# Mutating a nanobody against peptidase M15

The starting design is a 116-residue nanobody that sits against a surface loop of peptidase M15 from Selenomonadaceae. All structures and changes in binding here come from computation, not measurement.

Target: MGSRYFSDYELECHGDGCCNGGVDKINPILLQKLDQLREMVGGALELSCAYRCPVHNEEVGGVPNSQHVLGNGADVQTPNYRWCSTPEELAWYCEKVGFDAIGIYDWGCHVDVRDNGESPNYYRW

Starting nanobody: EVQLVESGGGLVQAGGSLRLFCAASGFTVSDYDMAWLRQAPGKRREWVALIDTNGGTLYADSVKDRFTISRDNAKNTVSLQMNSLKPEDTAIYFCARADGDLLKLWGQGTQVTVSS

Modelled complex:
């Protein structure tokens, strides 16, 4: 069972035979803030990535100290709602939730709790 | 044009040393996390070493204490000193720049062959 809104399947490593999913390695503060984000947006959100084990992270070309490997990060796809349909609008909601880091991309936002939620909005790109 | 060019590879006896160089053009190496990766024949590409923008370093367990990554900001280069080389270190070595969480820009690589 994942968070209140996000299933273990959405949260686990999507590598092929590389690990046992790794949901138990996810920082509970990340899950708490993802649930807050879903509630604040008021509609379903999709994750393209949350936990990556070190093996899968290397396969996709991730940096070895990736926040996804540490269980602190998630990539949230931009939804298609009237009130939230651009990465910038999604980022506005991420800012209100207060992730430590928020990165804006054309597909959505990377969010993480690299400081355990103690540095809201400090790391931006 | 943004480029990375690796050099310094070659043939070396087991127990020997080599120093690889990565010359960057089109950007400043100190502004990015920079890494060395390698790919042996028939194997997946694996990371070897990383140097972050603050000068912190990280090494794969297989090379820890034998390899040293460093950066020369004046020359805009990253280098990899490889000591106590083993036949298992035989690979094409790539320099890479991190763009966020991913290692996206890399060069053509330089061959390192360690004979027994």
């Amino acid at each position: 069972m994942g968070s209140r809104y996000f299933s273990d399947y959405e949260l686990e490593c999507h590598g092929d035979g590389c690990c046992n999913g790794g949901v138990d390695k996810i920082n509970p503060i990340l899950l708490q803030k993802l649930d807050q984000l879903r509630e604040m947006v008021g509609g379903a959100l999709e994750l393209s990535c949350a936990y990556r084990c070190p093996v899968h992270n290397e396969e996709v070309g991730g940096v070895p100290n990736s926040q996804h490997v540490l269980g602190n990060g998630a990539d949230v796809q931009t939804p298609n709602y009237r009130w939230c349909s651009t990465p910038e609008e999604l980022a506005w909601y991420c800012e209100k939730v207060g992730f430590d880091a928020i990165g804006i991309y054309d597909w959505g936002c990377h969010v993480d709790v690299r400081d355990n939620g103690e540095s809201p909005n400090y790391y931006r790109w | 044009e943004v480029q990375l060019v690796e050099s310094g590879g070659g043939l070396v006896q087991a127990g020997g040393s080599l120093r690889l160089f990565c010359a960057a053009s089109g950007f400043t190496v100190s502004d990015y996390d920079m890494a060395w990766l390698r790919q042996a024949p028939g194997k997946r590409r694996e990371w070897v070493a990383l140097i972050d923008t603050n000068g912190g370093t990280l090494y794969a367990d297989s090379v820890k204490d034998r390899f040293t990554i460093s950066r020369d900001n004046a020359k805009n280069t990253v280098s990899l000193q490889m000591n106590s080389l083993k036949p298992e270190d035989t690979a094409i070595y790539f320099c890479a720049r991190a763009d966020g969480d991913l290692l996206k820009l890399w060069g053509q690589g330089t061959q390192v062959t360690v004979s027994s």

Numbering runs sequentially along each chain, without an antibody scheme. In the binder's framework, Arg44 forms a salt bridge with target Glu59, Trp47 contacts target Glu58 and Pro64, and Glu46 lies near the like-charged Glu58. CDR2 rests on the target's Pro64 and Asn65, while CDR3 runs along its Gly61 to Ser66 stretch.

Every mutation is in the binder, and each trial is compared with the baseline, the best design so far.

## Asp101Tyr/Leu102Tyr

In CDR3, Asp101 forms a salt bridge with target Arg52, a hydrogen bond with Ser66 and a backbone hydrogen bond with Val63. Leu102 only brushes target Val60 to Val63. With tyrosine at both positions, the complex is predicted to bind less tightly than the baseline. No reliable pose emerges, though losing the charge that paired with Arg52 is a plausible cost.

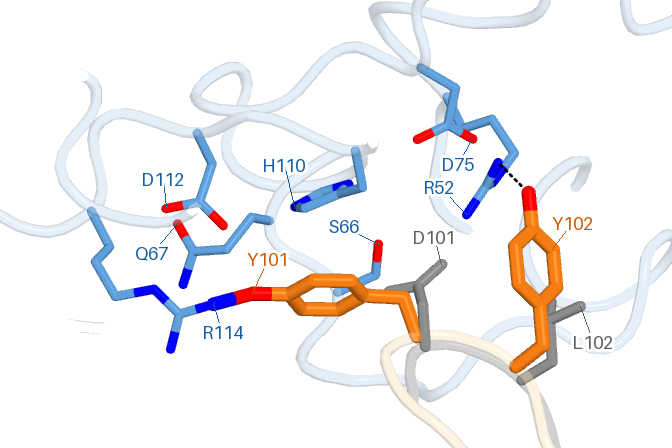
Asp101Tyr/Leu102Tyr near target Arg52, Ser66 and His110, with old side chains gray, new ones orange and target residues blue. Throughout, dashed lines are the polar contacts of just the one model drawn; the text counts only contacts that most of the models share.

## Leu50Ser/Gly100Ala/Leu103Ile

CDR2's Leu50 rests on target Pro64. In CDR3, Gly100 grazes target Val63, while Leu103 lies against it and hydrogen-bonds to Gly61, backbone to backbone. Should the binder carry these mutations, its predicted affinity falls. The pose is uncertain, but serine may be too small to cover the proline.

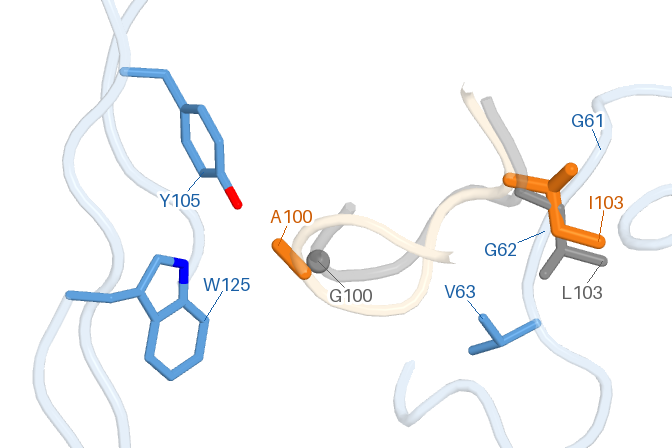
Gly100Ala/Leu103Ile laid onto the earlier design's pose, near target Gly61, Val63 and Tyr105.

## Gly100His/Leu103Phe

This trial enlarges Gly100 and Leu103, both beside target Val63. Following the pair of mutations, predicted binding is enhanced, and the variant becomes the baseline.

His100 reaches target Tyr105, His110 and Trp125, hydrogen-bonding to the first two. Phe103 keeps the backbone bond and spreads across target Gly62, Val63 and Pro64. Both rings cover more surface, so either or both could explain the gain.

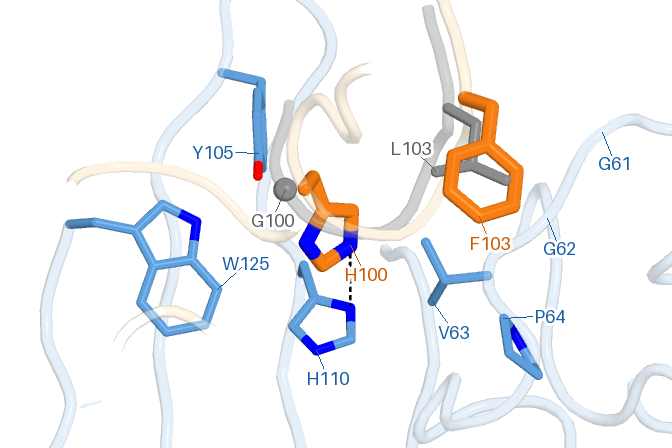
Gly100His/Leu103Phe with target Val63, Pro64, Tyr105, His110 and Trp125.

## Asp101Leu/Leu102Ala

Asp101 still engages target Arg52 and Ser66, and Leu102 remains at the edge of the interface. The variant's complex is modelled as weaker than the baseline's.

Leu101 keeps the backbone bond and leans on target Tyr105 and His110, but loses the salt bridge and the Ser66 bond. Ala102 makes little contact, and Phe103 slips off target Gly62. Greasy contact probably cannot replace the polar bonds.

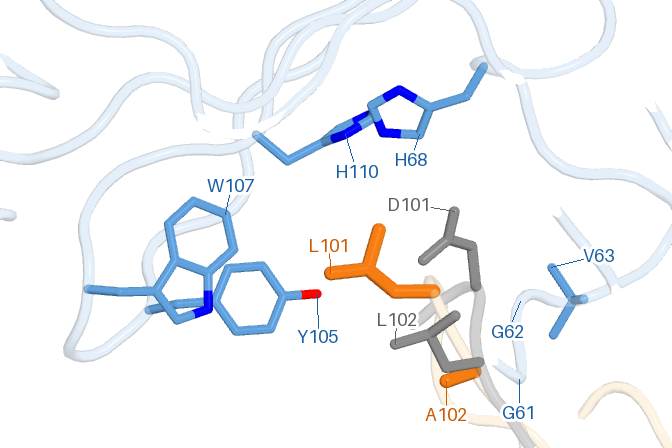
Asp101Leu/Leu102Ala beside target Val63, Tyr105 and His110.

## Leu58Val/Asp101Asn/Leu102His

CDR2's Leu58, which lies on target Pro64 and Asn65, is shortened. Asp101, the partner of target Arg52, loses its charge, and the peripheral Leu102 turns polar. With these mutations, affinity is expected to fall steeply. There is no dependable pose, and although asparagine cannot form the salt bridge, any of the three could contribute.

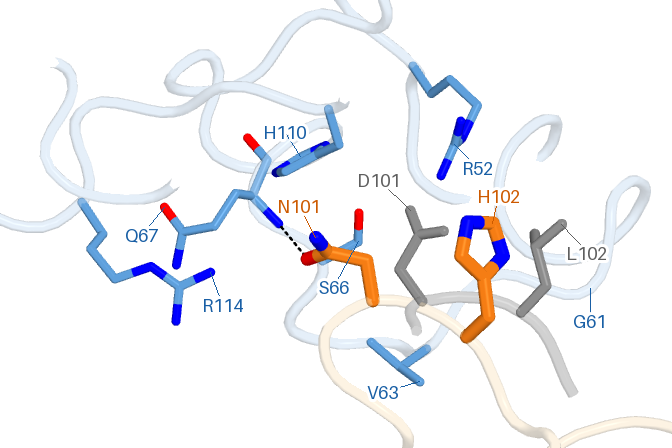
Asp101Asn/Leu102His near target Arg52, Val63 and Ser66.

## Leu50Tyr/Asp101Glu

Leu50 touches only target Pro64, while Asp101 bonds to target Arg52, Val63 and Ser66. After both are enlarged, computed binding improves, and both mutations are carried forward.

Tyr50 covers target Val63, Pro64 and Asn65, hydrogen-bonding to the last, and Trp47 gains contact with target Glu58. Glu101, one carbon longer than aspartate, keeps the Val63 and Ser66 bonds, adds one to the target's Gln67 backbone, and reaches His68 and His110. This wider reach seems to outweigh losing the Arg52 salt bridge and approaching the negative target Asp112, though the credit cannot be divided between the mutations.

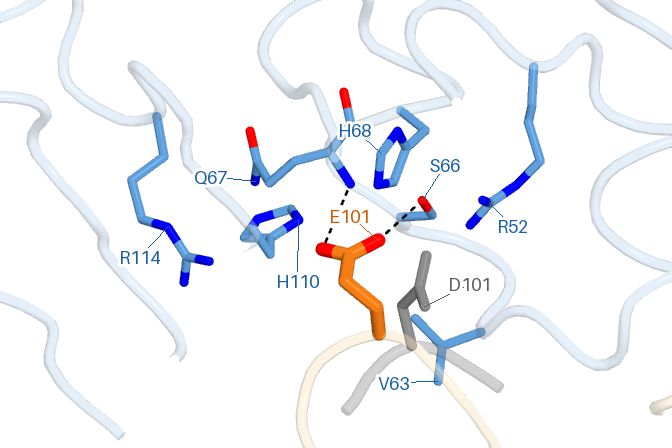
Asp101Glu among target Arg52, Ser66, Gln67, His68 and His110.

## Tyr50Phe/Leu58Ile/Glu101Tyr

Tyr50 and Leu58 share target Pro64 and Asn65, and Glu101 bonds to target Ser66 and Gln67. The mutated complex is predicted to be much less tight than the baseline.

Phe50 keeps the packing without the hydrogen bond, and Ile58 makes only faint contact. Tyr101 meets target His68, Tyr105 and His110 but gives up both of glutamate's side-chain bonds, plausibly the largest cost.

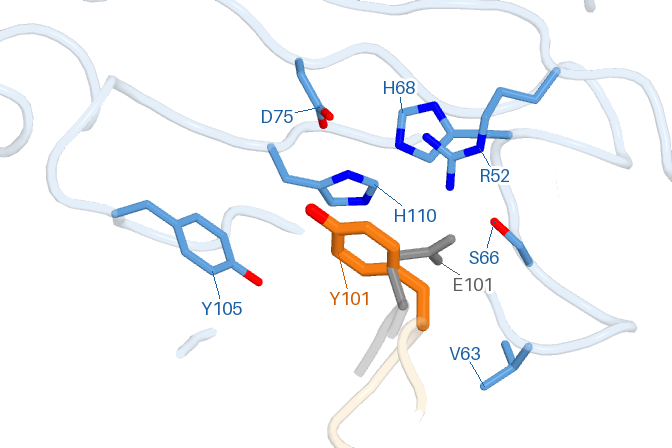
Glu101Tyr with target Ser66, His68, Tyr105 and His110.

## Asp99Phe/His100Met/Phe103Asp

CDR3's Asp99 has no lasting partner. In this baseline His100 rests only on target Trp125, and Phe103 covers target Gly62 to Pro64. Should all three change, modelled affinity drops sharply. No pose can be trusted, but a charged aspartate would be a poor match for the nonpolar valine and proline.

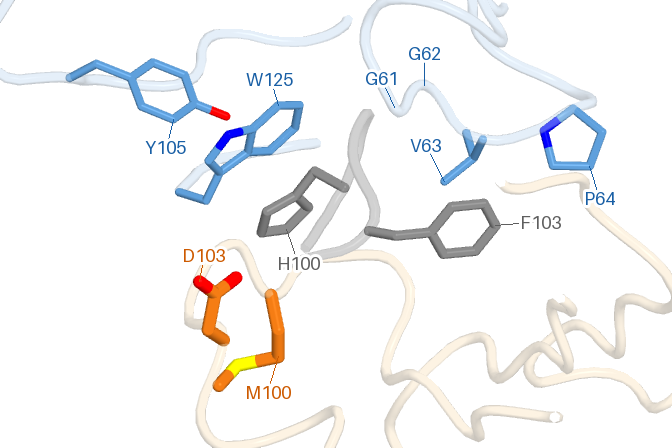
His100Met/Phe103Asp laid onto the earlier design's pose, near target Val63, Pro64 and Trp125.

## His100Ser/Glu101Ser

His100 contacts target Trp125, and Glu101 reaches target Ser66 to His68. Following the change to two serines, predicted binding is greatly reduced. The pose is unresolved, but serine is probably too short to reach the more distant partners.

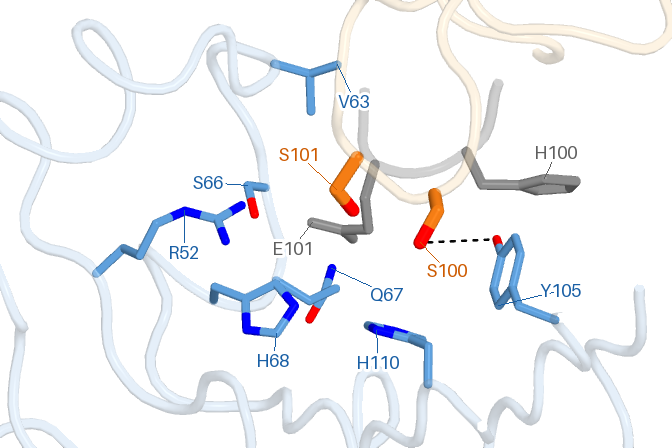
His100Ser/Glu101Ser near target Ser66, Gln67, His68 and Tyr105.

## Tyr50Phe/Ala98Val/Leu102Pro

Tyr50 hydrogen-bonds to target Asn65, while CDR3's Ala98 and Leu102 just skim target Val63. The variant is computed to bind far less tightly than the baseline, and has no convincing pose. Proline restricts the backbone and might distort CDR3 between its two backbone bonds to the target, but this trial cannot isolate that effect.

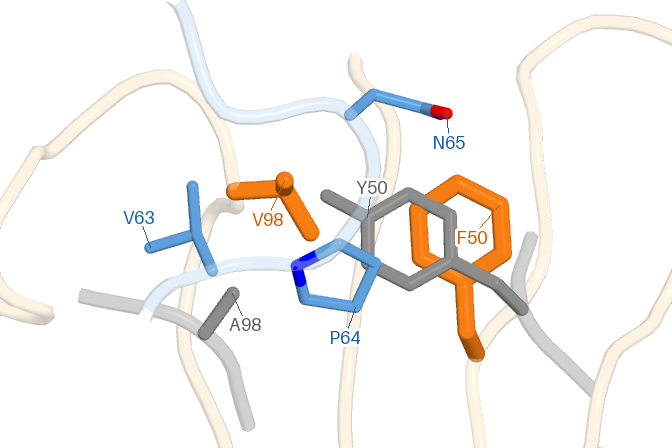
Tyr50Phe/Ala98Val beside target Val63, Pro64 and Asn65.

## His100Phe/Glu101His

His100 lies against target Trp125, and Glu101 bonds to target Ser66 and Gln67. If phenylalanine and histidine replace them, expected affinity falls a long way. With no reliable pose the cause is open, though histidine lacks glutamate's charge and paired oxygens.

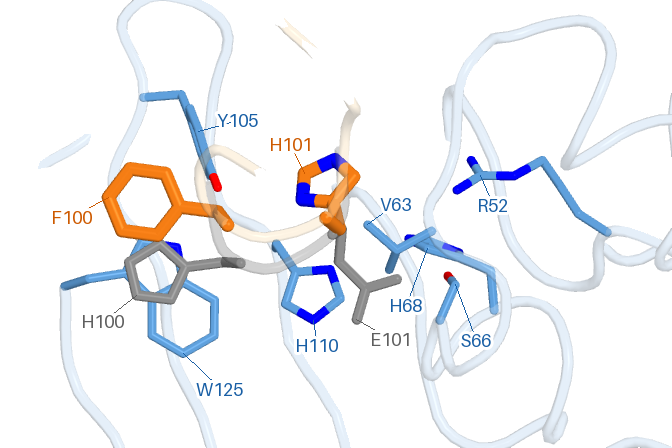
His100Phe/Glu101His near target Ser66, His68, His110 and Trp125.

## Asp99Tyr/Glu101Asp/Phe103Leu

Asp99 has no steady contact, Glu101 extends to target His68 and His110, and Phe103 spans target Gly62 to Pro64. After these mutations, modelled binding is reduced.

Tyr99 finds no partner either. Asp101 recovers the salt bridge with target Arg52 but loses Gln67 and both histidines, and Leu103 packs only against Val63. Both reversions shrink the interface, which likely explains the result.

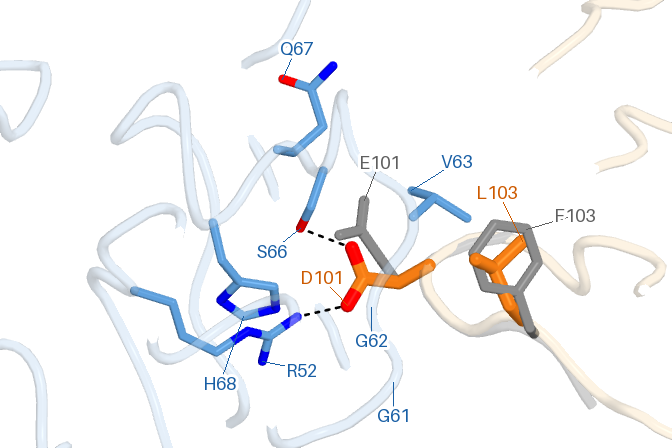
Glu101Asp/Phe103Leu with target Arg52, Val63, Ser66 and Gln67.

## Tyr50Ser/Leu102Gly

Tyr50 covers target Val63 to Asn65, and Leu102 lightly touches the preceding stretch. The variant's complex is predicted to be much weaker than the baseline's. Its pose is in doubt, but serine would probably leave the loop uncovered, and glycine may loosen CDR3.

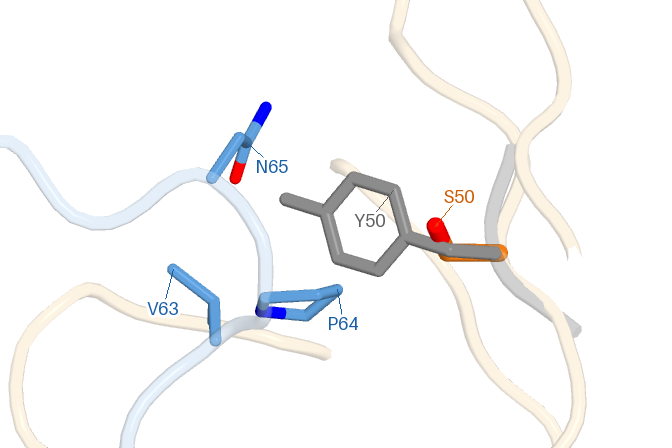
Tyr50Ser laid onto the earlier design's pose, beside target Val63, Pro64 and Asn65.

## Leu102Ser/Phe103Val

Leu102 skims target Val60 to Val63, and Phe103 lies across target Gly62 to Pro64. Should both shrink, computed affinity falls markedly.

Ser102 scarcely touches the target, and Val103 keeps its backbone bond but none of the packing, suggesting that this bond alone is insufficient. Glu101 gains a salt bridge with target Arg114 while losing contact with His68.

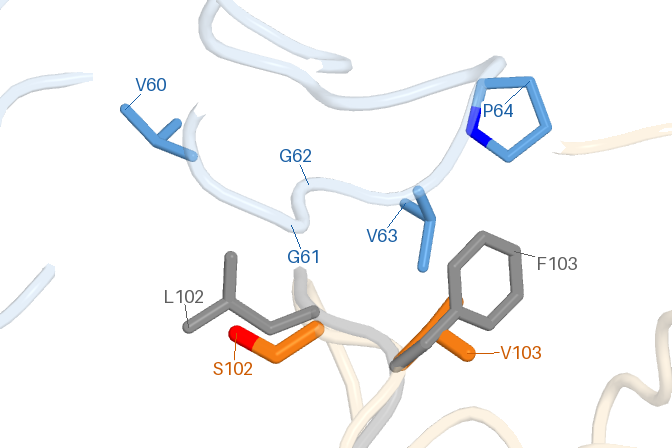
Leu102Ser/Phe103Val along target Val60 to Pro64.

## Ala98Gly/Glu101Ile

Ala98 grazes target Val63, and Glu101 bonds to target Ser66 and Gln67. Following these mutations, predicted binding is strongly reduced. No clear pose forms, but isoleucine's side chain cannot hydrogen-bond, which fits the earlier result with leucine here.

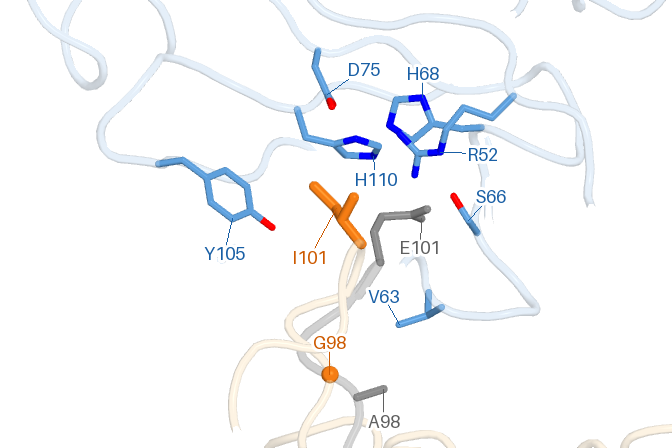
Ala98Gly/Glu101Ile near target Arg52, Val63, Ser66 and His68.

## Val29Ile/Leu58Ile/Phe103Met

CDR1's Val29 has no steady contact, Leu58 rests on target Pro64 and Asn65, and Phe103 covers target Gly62 to Pro64. This complex is modelled as tighter than the baseline, and the variant takes its place.

Ile29 stays off the target, and Ile58 packs only on target Asn65. Flexible, nonpolar Met103 keeps the backbone bond and still covers target Val63 and Pro64. Glu101 gains a salt bridge with target Arg52, while Tyr50 loses its hydrogen bond. The bridge may help, but the contacts do not reveal which mutation is responsible.

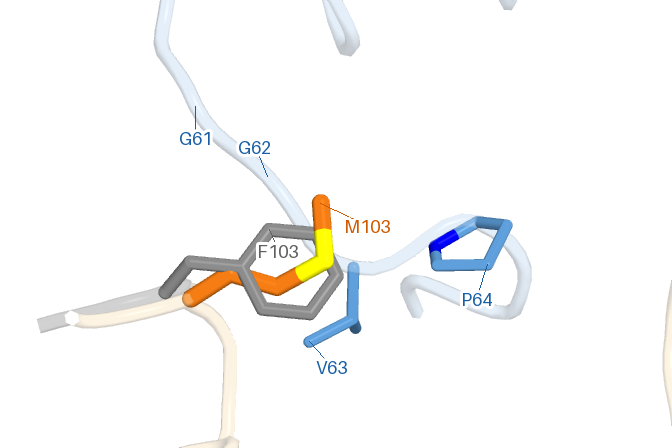
Phe103Met against target Gly61, Gly62, Val63 and Pro64.

## Tyr50Met/Glu101Asp/Leu102Asn

Tyr50 spans target Val63 to Asn65, Glu101 now joins target Arg52 to its other partners, and Leu102 stays peripheral. With these mutations, affinity is expected to drop substantially.

Met50 covers only target Pro64, which Ile58 now also touches. Asp101 keeps the salt bridge but loses target Gln67, His68 and His110, and Asn102 makes little contact. Shorter reach at both 50 and 101 is a likely cause.

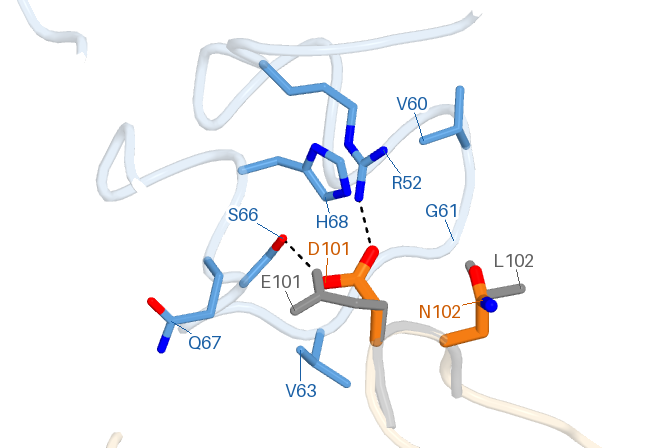
Glu101Asp/Leu102Asn near target Arg52, Val63, Ser66 and His68.

## His100Gly/Glu101Asp

His100 rests on target Trp125, and Glu101 contacts target Arg52 and Ser66 to His68. Once both revert to their starting residues, computed binding is greatly reduced.

Gly100 leaves Trp125 and only brushes target Val63 and Tyr105, while Asp101 again misses Gln67 and the histidines. The salt bridge survives, so charge pairing alone seems insufficient.

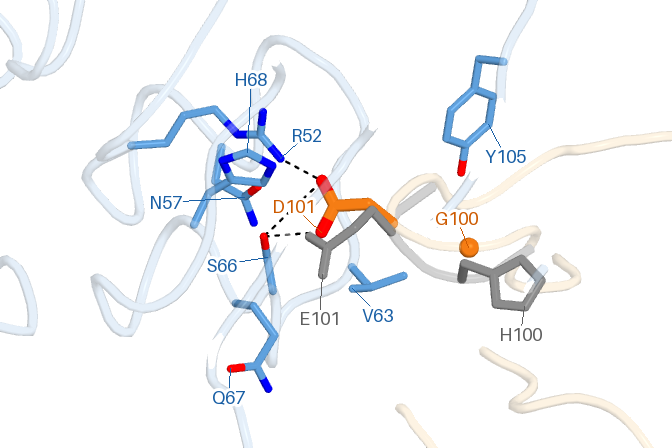
His100Gly/Glu101Asp with target Arg52, Ser66, Gln67, His68 and Tyr105.

## What this target wants from a binder

The best design carries Val29Ile/Leu50Tyr/Leu58Ile/Gly100His/Asp101Glu/Leu103Met. It is predicted to bind far better than the start, with a confidently modelled interface.

Final nanobody: EVQLVESGGGLVQAGGSLRLFCAASGFTISDYDMAWLRQAPGKRREWVAYIDTNGGTIYADSVKDRFTISRDNAKNTVSLQMNSLKPEDTAIYFCARADHELMKLWGQGTQVTVSS

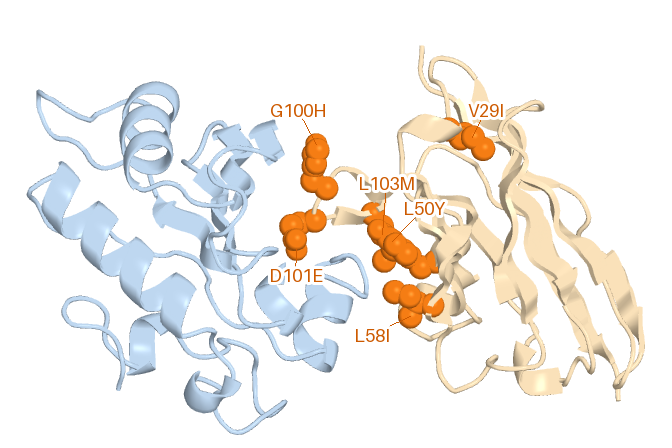
The whole final complex, with the target pale blue, the binder pale orange and side chains that differ from the start as orange spheres.

The predictions favor a binder that covers the target's Gly61 to Asn65 loop and extends an acid into the polar site beside it. Glutamate suits binder position 101 because it can pair with target Arg52 while reaching Ser66, Gln67, His68 and His110. Position 100 favors histidine, against target Trp125.

Covering target Val63 and Pro64 calls for tyrosine at binder position 50 and a sizeable nonpolar side chain, methionine or phenylalanine, at 103. Binder Trp47 and an aliphatic residue at 58 complete the cover, and the backbones of 101 and 103 bond to target Val63 and Gly61.

The predictions disfavor a shorter or uncharged residue at 101, small residues at 50 and 100, and a small or charged one at 103. Binder Leu102 is also worth keeping: it makes little contact, yet every variant replacing it fares worse. Because the mutations always come in groups, each of these preferences is an inference from combinations.